Side-chain substitutions in a nanobody against a bacterial CoA-binding domain-containing protein

The target is a CoA-binding domain-containing protein from bacteria, possibly a single domain of it.

Target sequence: MQTETSSFIAILGISDNEDRYSYKAYKKLLENGYKNLIGITPKNISLPAIETVKTLAEIKKPIHTLTIYLSHDKLDDLTESIIKLSPKRIIFNPGTENEKLIKKVTSHNIEIIRGCTLVLLSTDQF

Starting nanobody, numbered sequentially along the chain: EVQLVESGGGLVQAGGSLRLSCAASGFTDDAYFDGWYRQAPGKQRVVVASIYRDGPTVHANSVKGRFTISRDNAKNTVYLQMNSLKPEDTAVYYCARIIVGRDSQYESWGQGTQVTVSS

Predicted starting complex, target first:
């Protein structure tokens, strides 16, 4: 069952570098009709059709899906912010799996997916 | 650095089965995932199935229940078991390894193997 296109989708680690998978995911989400996108990055970047913020705490919208594009070792300090965000689900893309974080979010009834956002979108299983 | 070689393609009648193999050589410490893709004549290349190391698999809806991706880590080989083949499965099948490192993100692709399903 696909996520409704009206859902808010957060991209942790959004990049303006077209070679990065976080950028490719942003483009693919737009192509699939997801227009309520929020990107999180400490960098000052500007991309069409996506709001960017510097921290998870700045997100005021209820997030359906948080897709993670930060390496696993950068996630240790974000656990409480992610729990507070309370998305319905989190996608851990390749290289982003932090087992301590996964255990914690599962105990708070947040669904997790270990997989590639681009593949899920391309197969209509996002 | 990683090289991929597909095998197992061929001509098969509808309803038949084939098993594709993708032997990988080379090494990386980086995170990666493997997949099978196909390109039908005049169409864009699309993902058929994906497997993340030893773990989760994803299959395109058009092949669910018929195709199964799997991996033998000891042989560094990825397989696609294709059952109940249909003429619309006719395509060149490619395996790919997507490597996602901290500072590098790149793809290795095989040369492709032709699968032809006759009615």
């Amino acid at each position: 069952m696909q996520t409704e296109t009206s859902s808010f989708i957060a991209i942790l680690g959004i990049s303006d570098n077209e070679d990065r998978y976080s950028y490719k995911a942003y483009k693919k989400l737009l192509e699939n009709g997801y227009k309520n996108l929020i990107g999180i990055t400490p960098k000052n970047i500007s991309l069409p059709a996506i709001e960017t913020v510097k921290t998870l705490a700045e997100i005021k919208k209820p997030i359906h899906t948080l897709t993670i594009y930060l390496s696993h070792d950068k996630l240790d300090d974000l656990t409480e912010s992610i729990i507070k965000l309370s998305p319905k689900r989190i996608i851990f893309n390749p290289g982003t799996e932090n087992e301590k974080l996964i255990k914690k979010v599962t105990s708070h009834n947040i669904e997790i997916i270990r997989g590639c956002t681009l593949v899920l979108l391309s197969t209509d299983q996002f | 650095e990683v090289q991929l070689v597909e095998s197992g393609g061929g001509l098969v009648q509808a309803g038949g089965s084939l098993r594709l193999s993708c032997a990988a050589s080379g090494f990386t410490d980086d995170a990666y995932f493997d997949g099978w893709y196909r390109q039908a004549p005049g169409k864009q290349r699309v993902v058929v199935a994906s497997i993340y190391r030893d773990g989760p698999t994803v299959h395109a809806n058009s092949v669910k229940g018929r195709f199964t991706i799997s991996r033998d880590n000891a042989k560094n080989t990825v397989y696609l078991q294709m059952n109940s083949l249909k003429p619309e499965d006719t395509a060149v099948y490619y395996c790919a390894r997507i490597i996602v490192g901290r500072d590098s993100q790149y793809e290795s692709w095989g040369q492709g193997t032709q699968v032809t399903v006759s009615s």

All structures and effects on binding described here come from computation, and none has been measured.

1. The substitution Q105Y puts an aromatic ring in the nanobody's CDR3, where Gln105 lies against the target's Arg20 and Tyr21. The mutant is inferior by the score to the starting design, which remains the current lead. It cannot be placed reliably on the target, so its contacts are unknown. A rigid ring may be too bulky for the space beside these two residues.

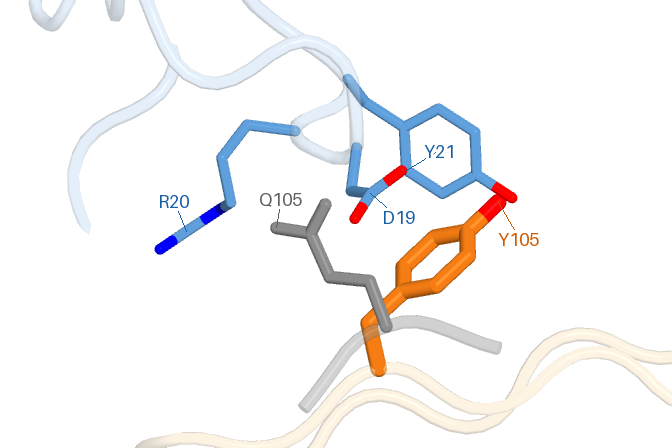
Q105Y laid onto the earlier design's pose, with the old side chain in gray, the new one in orange and the target's Asp19, Arg20 and Tyr21 in blue. Only one of the repeated predictions is pictured each time, with dashes for its possible hydrogen bonds; the text follows the consensus of the predictions, so the two can differ.

2. In CDR2, Y52K replaces a tyrosine that rests on the target's Pro94 and Glu97 and forms a hydrogen bond with the latter. Predicted binding is weaker, and no dependable model of the complex emerges. Lysine could in principle pair with Glu97, but a complementary charge nearby does not appear to be enough.

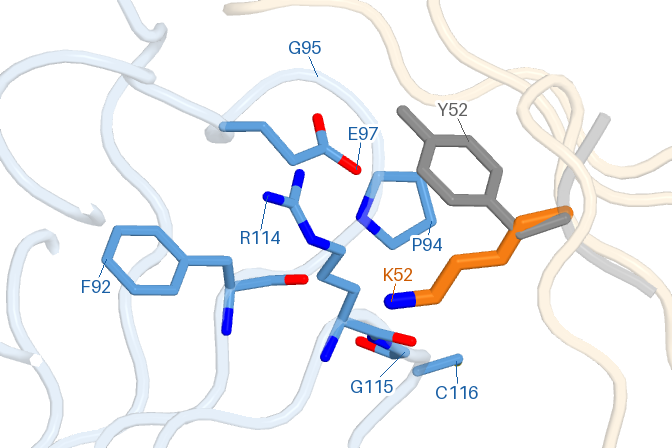
Y52K superimposed on the earlier pose, with target residues including Pro94, Glu97 and Cys116.

3. Y52E gives the same position the opposite charge, again removing the ring that meets the target's Pro94 and Glu97. The substitution is predicted to be damaging. The binding geometry is uncertain, so the loss of the ring cannot be separated from possible repulsion by Glu97 or a poor fit of the flexible side chain.

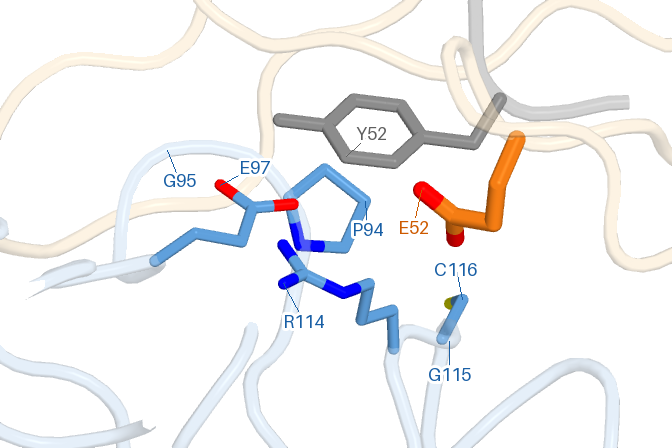
Y52E near the target's Pro94, Gly95, Glu97 and Cys116.

4. E107L exchanges a CDR3 glutamate, which accepts a hydrogen bond from the target's Tyr21, for a hydrophobic residue. By the score, this mutant is inferior to the current lead. Its position on the target is unresolved, but a leucine side chain cannot form that hydrogen bond, which is a plausible cause.

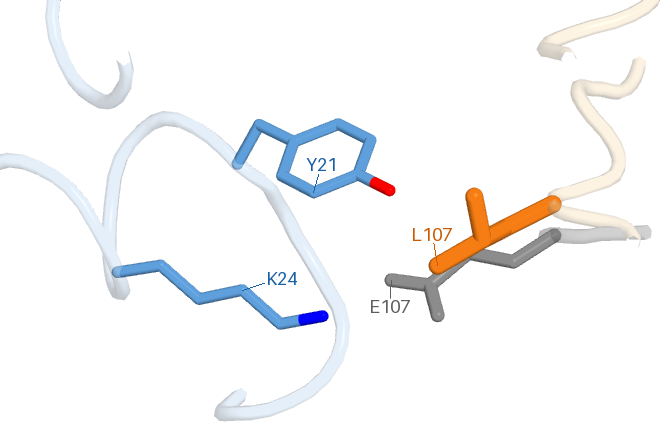
E107L overlaid on the earlier pose, beside the target's Tyr21 and Lys24.

5. Arg102 of CDR3 forms a salt bridge with the target's Asp73 while lying close to the positive charge of its Lys74. R102W removes the arginine's charge and is predicted to be tolerated, with no clear gain, so it is not retained. Trp102 touches the target's Leu70 and bonds through its own backbone to the target's Arg20. These contacts, with relief from repulsion, may offset the lost salt bridge.

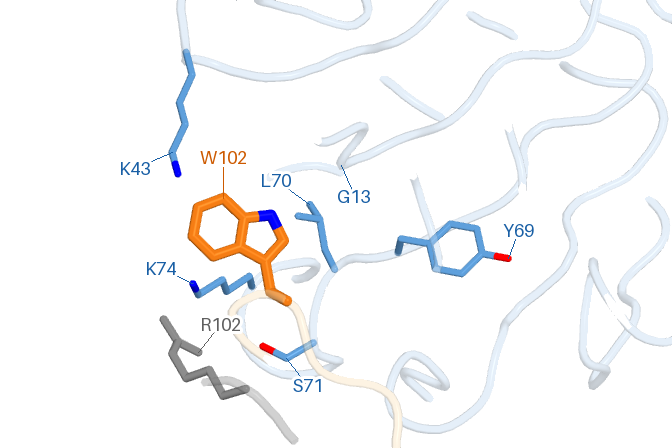
R102W with the old binder laid onto the new pose, near the target's Tyr69, Leu70, Ser71 and Lys74.

6. H59W enlarges a CDR2 residue whose main chain is hydrogen-bonded to the target's Gln125. The mutant has weaker predicted binding and no well-defined orientation on the target. The original contact does not explain this, since tryptophan offers the same backbone groups. The large indole may disturb the surroundings that hold them in place.

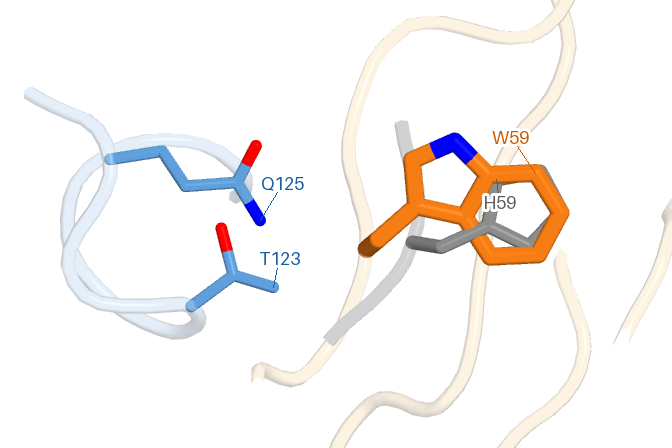
H59W placed on the earlier pose, with the target's Thr123 and Gln125.

7. Y52D puts a short acidic side chain in place of the CDR2 tyrosine that contacts the target's Pro94 and Glu97. Predicted binding is essentially unchanged, and the lead keeps Tyr52. The binder's Asp52 and Asp54 both lie near the like charge of Glu97, and its Val58 loses contact with the target's Thr123, while its Glu107 gains a salt bridge to the target's Lys24. That bridge may compensate, although the contacts do not show why aspartate fares better than glutamate or lysine. Neither ring loss nor negative charge alone accounts for the results at this position.

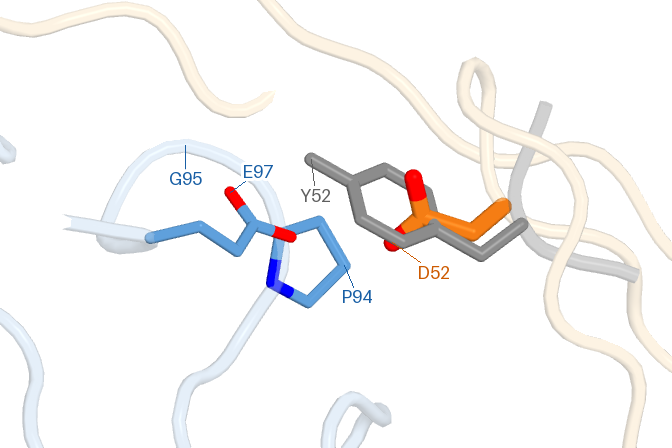
Y52D beside the target's Pro94, Gly95 and Glu97.

8. S50G removes the small CDR2 side chain that touches the target's Val119. The mutant is level with the current lead by the score and is set aside. Gly50 makes no persistent contact, and the nanobody shifts. Its Tyr32 reaches the target's Pro94, its Val47 meets Ser122, and its Tyr52 bonds to the backbone of Cys116. In exchange, the binder's Phe33 leaves Pro94 and Cys116, and Tyr52 also leaves Pro94. The gains and losses appear to cancel.

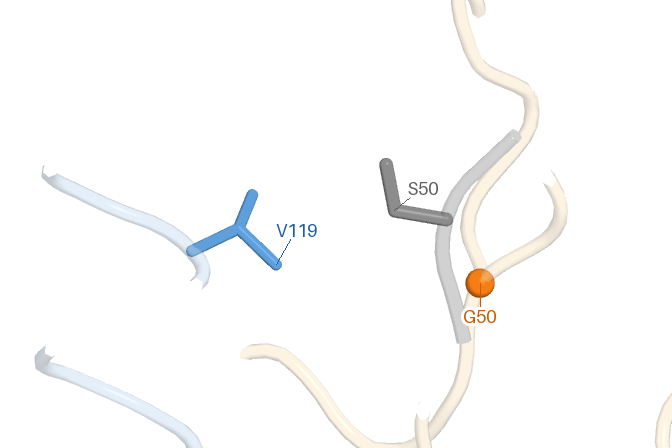
S50G next to the target's Val119.

9. E107Y replaces the CDR3 carboxylate that bonds to the target's Tyr21 with a phenol. This is predicted to be damaging, and the complex cannot be modelled with confidence. Tyrosine can form hydrogen bonds, yet like leucine it falls short of glutamate. The position may therefore depend on the charge or geometry of the carboxylate.

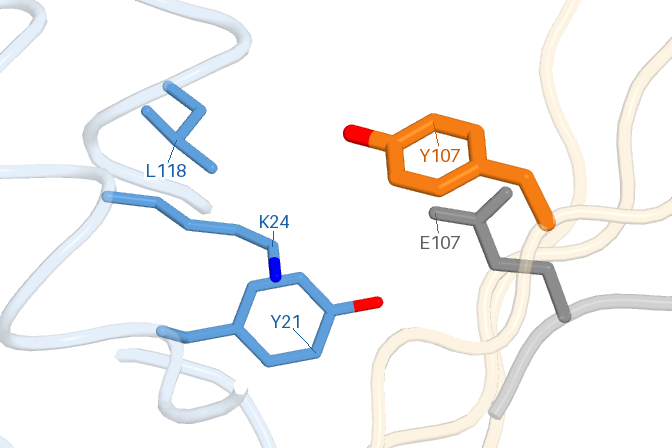
E107Y with the target's Tyr21, Lys24 and Leu118.

10. In CDR1, F33M substitutes a flexible hydrophobic chain for the ring that sits against the target's Pro94 and Cys116. The mutant is inferior by the score, with no trustworthy arrangement from which to read contacts. Hydrophobic character alone seems insufficient here, and the flat, rigid shape of the ring may matter.

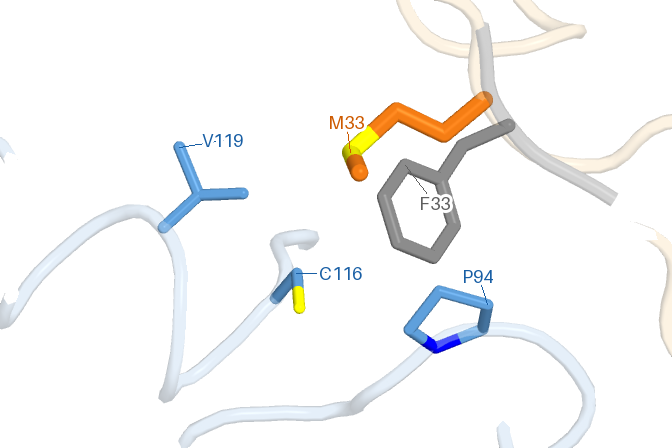
F33M among the target's Pro94, Cys116 and Val119.

11. V58F adds bulk to a CDR2 valine that nestles against Val119 and Thr123 on a target helix. Predicted binding weakens, and the placement of the nanobody becomes uncertain. Valine probably fills the available space already, so that a phenyl ring would push the two surfaces apart.

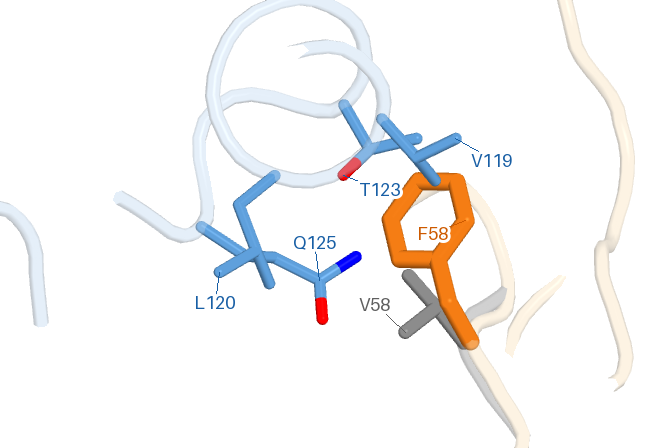
V58F laid onto the earlier pose, facing the target's Val119, Leu120, Thr123 and Gln125.

12. R102K keeps the positive charge of the CDR3 arginine that pairs with the target's Asp73 near its Lys74. The substitution is predicted to be tolerated but brings no advantage, and arginine stays. Lys102 has no lasting contact with the target. Since both lysine and tryptophan give up the salt bridge without a clear penalty, that bridge probably contributes little.

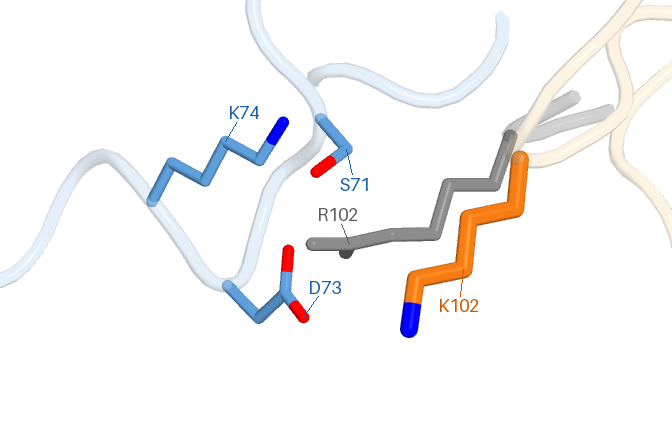
R102K near the target's Ser71, Asp73 and Lys74.

13. S50L places a larger, nonpolar side chain where the binder's Ser50 meets the target's Val119. The result is inferior by the score, and no reliable binding mode is found. Although leucine and valine are chemically compatible, room seems to be the limit: this position accepts a reduction to glycine more readily than an expansion to leucine.

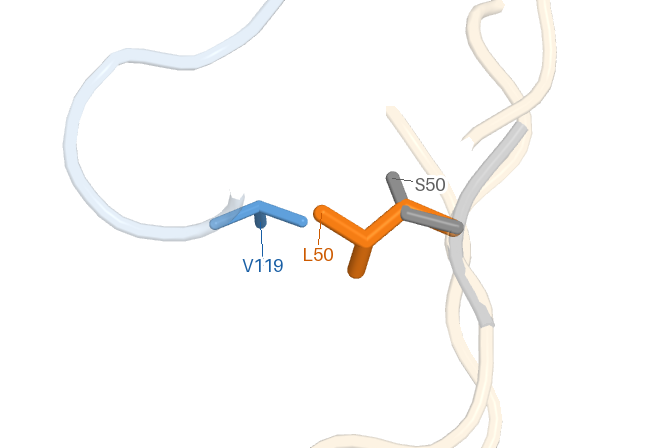
S50L superimposed on the earlier pose, beside the target's Val119.

14. V100F enlarges the CDR3 residue that contacts both Tyr21 and Pro94 of the target. Predicted binding is stronger, and this mutant becomes the current lead. Phe100 keeps the same two partners. Elsewhere, the binder's Glu107 gains a salt bridge to the target's Lys24, and its framework residue Asn61 loses a hydrogen bond to the backbone of Thr123. Aromatic rings pair well with both tyrosine and proline, so phenylalanine probably covers this patch more fully than valine does.

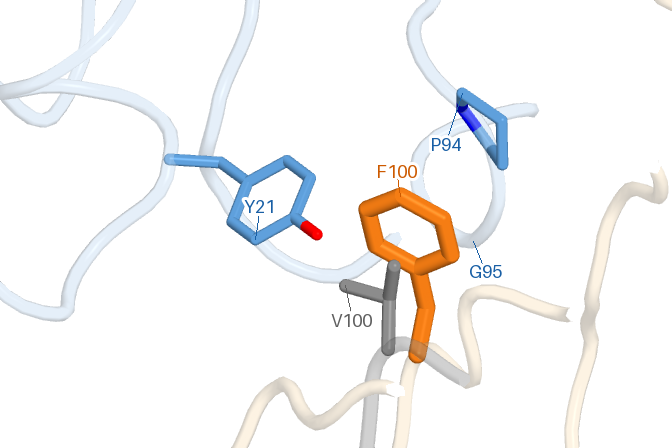
V100F with the target's Tyr21, Pro94 and Gly95.

15. F33H is made in the lead carrying Phe100, where the CDR1 residue Phe33 rests against the target's Cys116 and Val119. Predicted binding is about the same, and phenylalanine is kept. His33 maintains the contact with Cys116 but not with Val119. Set beside the methionine result, this suggests that a flat ring matters more than hydrophobicity, though the two mutants have different backgrounds.

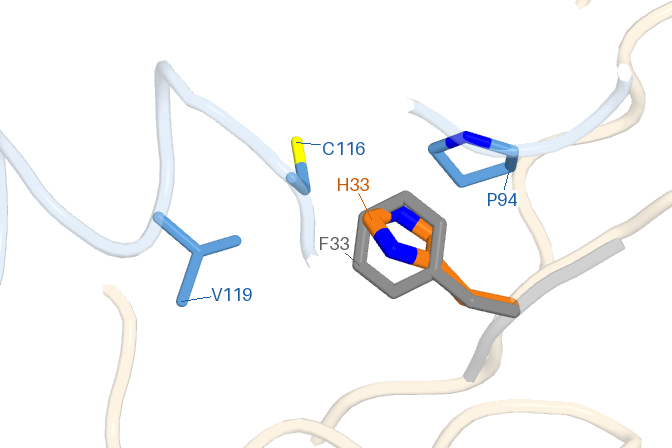
F33H beside the target's Pro94, Cys116 and Val119.

16. Q105D shortens a CDR3 side chain and gives it a negative charge. In the current lead, Gln105 leans on the target's Tyr21 and forms a hydrogen bond with its backbone. The mutant is far superior by the score, and Asp105 is carried forward with Phe100. Aspartate preserves both interactions with Tyr21 and adds close contact and a salt bridge with the target's Arg20. The backbone of the binder's Gly101 also bonds to Arg20, and its Pro56 regains a contact with the target's Arg114 seen in the starting design. A compact anion probably suits this site because it pairs with the arginine in little space, which tyrosine cannot do.

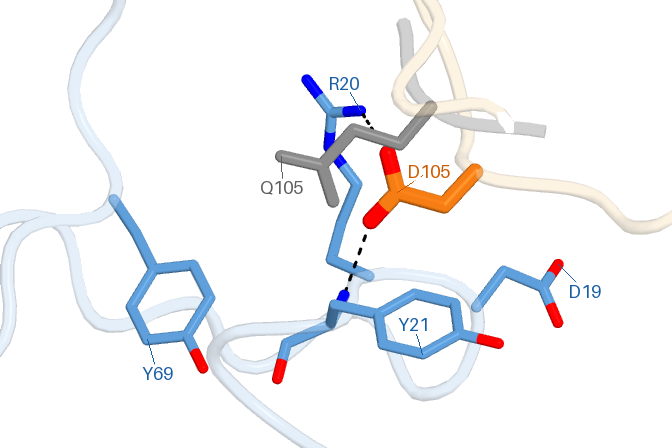
Q105D with the target's Asp19, Arg20, Tyr21 and Tyr69.

17. P56F replaces a CDR2 proline whose only partner on the target is Arg114. The substitution is predicted to be highly advantageous and joins the other two in the current lead. Phe56 extends across the target's Ile113, Arg114 and Gly115. Nearby, the binder's Asp54 settles against Arg114, and its Tyr52 against Gly115 and Cys116. Tyr52 gives up hydrogen bonds to the target's Glu97 and Gly95 backbone, and the binder's Ser50 parts from Val119. Broader packing along this stretch appears to outweigh those losses, and removing proline's backbone constraint may help the loop adjust.

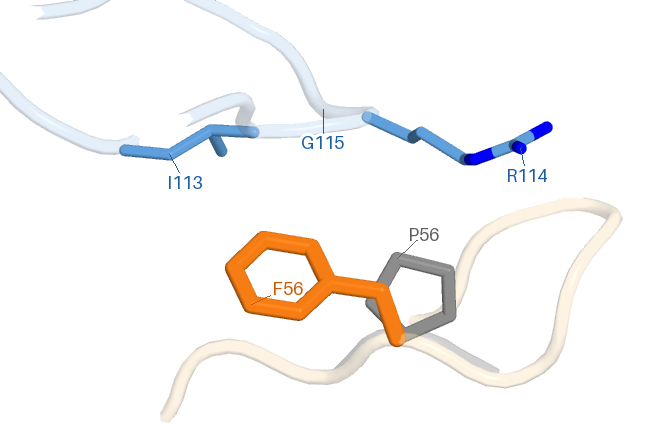
P56F alongside the target's Ile113, Arg114 and Gly115.

18. Y52M alters the CDR2 tyrosine in its new setting, where it touches the target's Pro94, Gly115 and Cys116 and bonds to the Cys116 backbone. Predicted binding is weaker than for the current lead, so tyrosine is retained. Met52 still reaches Gly115 and Cys116, and the binder's Ser50 returns to the target's Val119. However, position 52 loses both its Pro94 contact and its hydrogen bond, which probably accounts for the decline in this background.

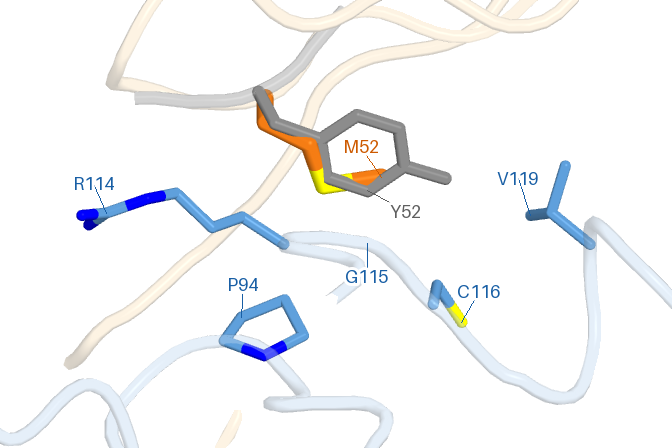
Y52M with target residues including Pro94, Gly115 and Cys116.

The best design of the series combines V100F, Q105D and P56F. It is far superior to the starting nanobody by the score, and its interface is predicted with confidence.

Final sequence: EVQLVESGGGLVQAGGSLRLSCAASGFTDDAYFDGWYRQAPGKQRVVVASIYRDGFTVHANSVKGRFTISRDNAKNTVYLQMNSLKPEDTAVYYCARIIFGRDSDYESWGQGTQVTVSS

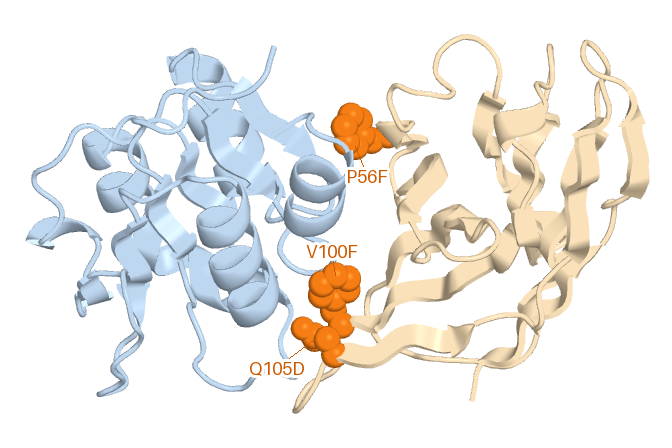
The whole final complex, with the target in pale blue, the binder in pale orange and the side chains changed by P56F, V100F and Q105D as orange spheres.

The predictions favor a binder that meets the target's Arg20 and Tyr21 with both acidic and nonpolar groups from CDR3. A short carboxylate at binder position 105 pairs with Arg20 and bonds to the target backbone, while the main chain at positions 101 and 102 also holds that arginine. Glutamate is preferred at 107, where it bonds to Tyr21. The binder's Ile98 and Phe100 lie against the same tyrosine, with the phenyl ring also reaching the target's Pro94.

Around the target's Pro94 and its segment from Ile113 to Cys116, the predictions favor rings: phenylalanine at binder position 56, tyrosine at 52, and phenylalanine or histidine at 33. Aspartate is tolerated at 52 in the starting background, but offers no gain. Facing the target helix that carries Val119 and Thr123, small residues are preferred, with serine or glycine at binder position 50 and valine at 58, next to the backbone hydrogen bond from the binder's His59 to the target's Gln125.

The predictions argue against added bulk at binder positions 50, 58, 59 and 105, long flexible chains in place of the rings at 33 and 52, and loss of the carboxylate at 107. The side chain at 102 seems to matter little. Among the positions tested, a larger aromatic residue improves predicted binding only at 56 and 100, where the target appears to offer both room and a surface for the ring to rest on.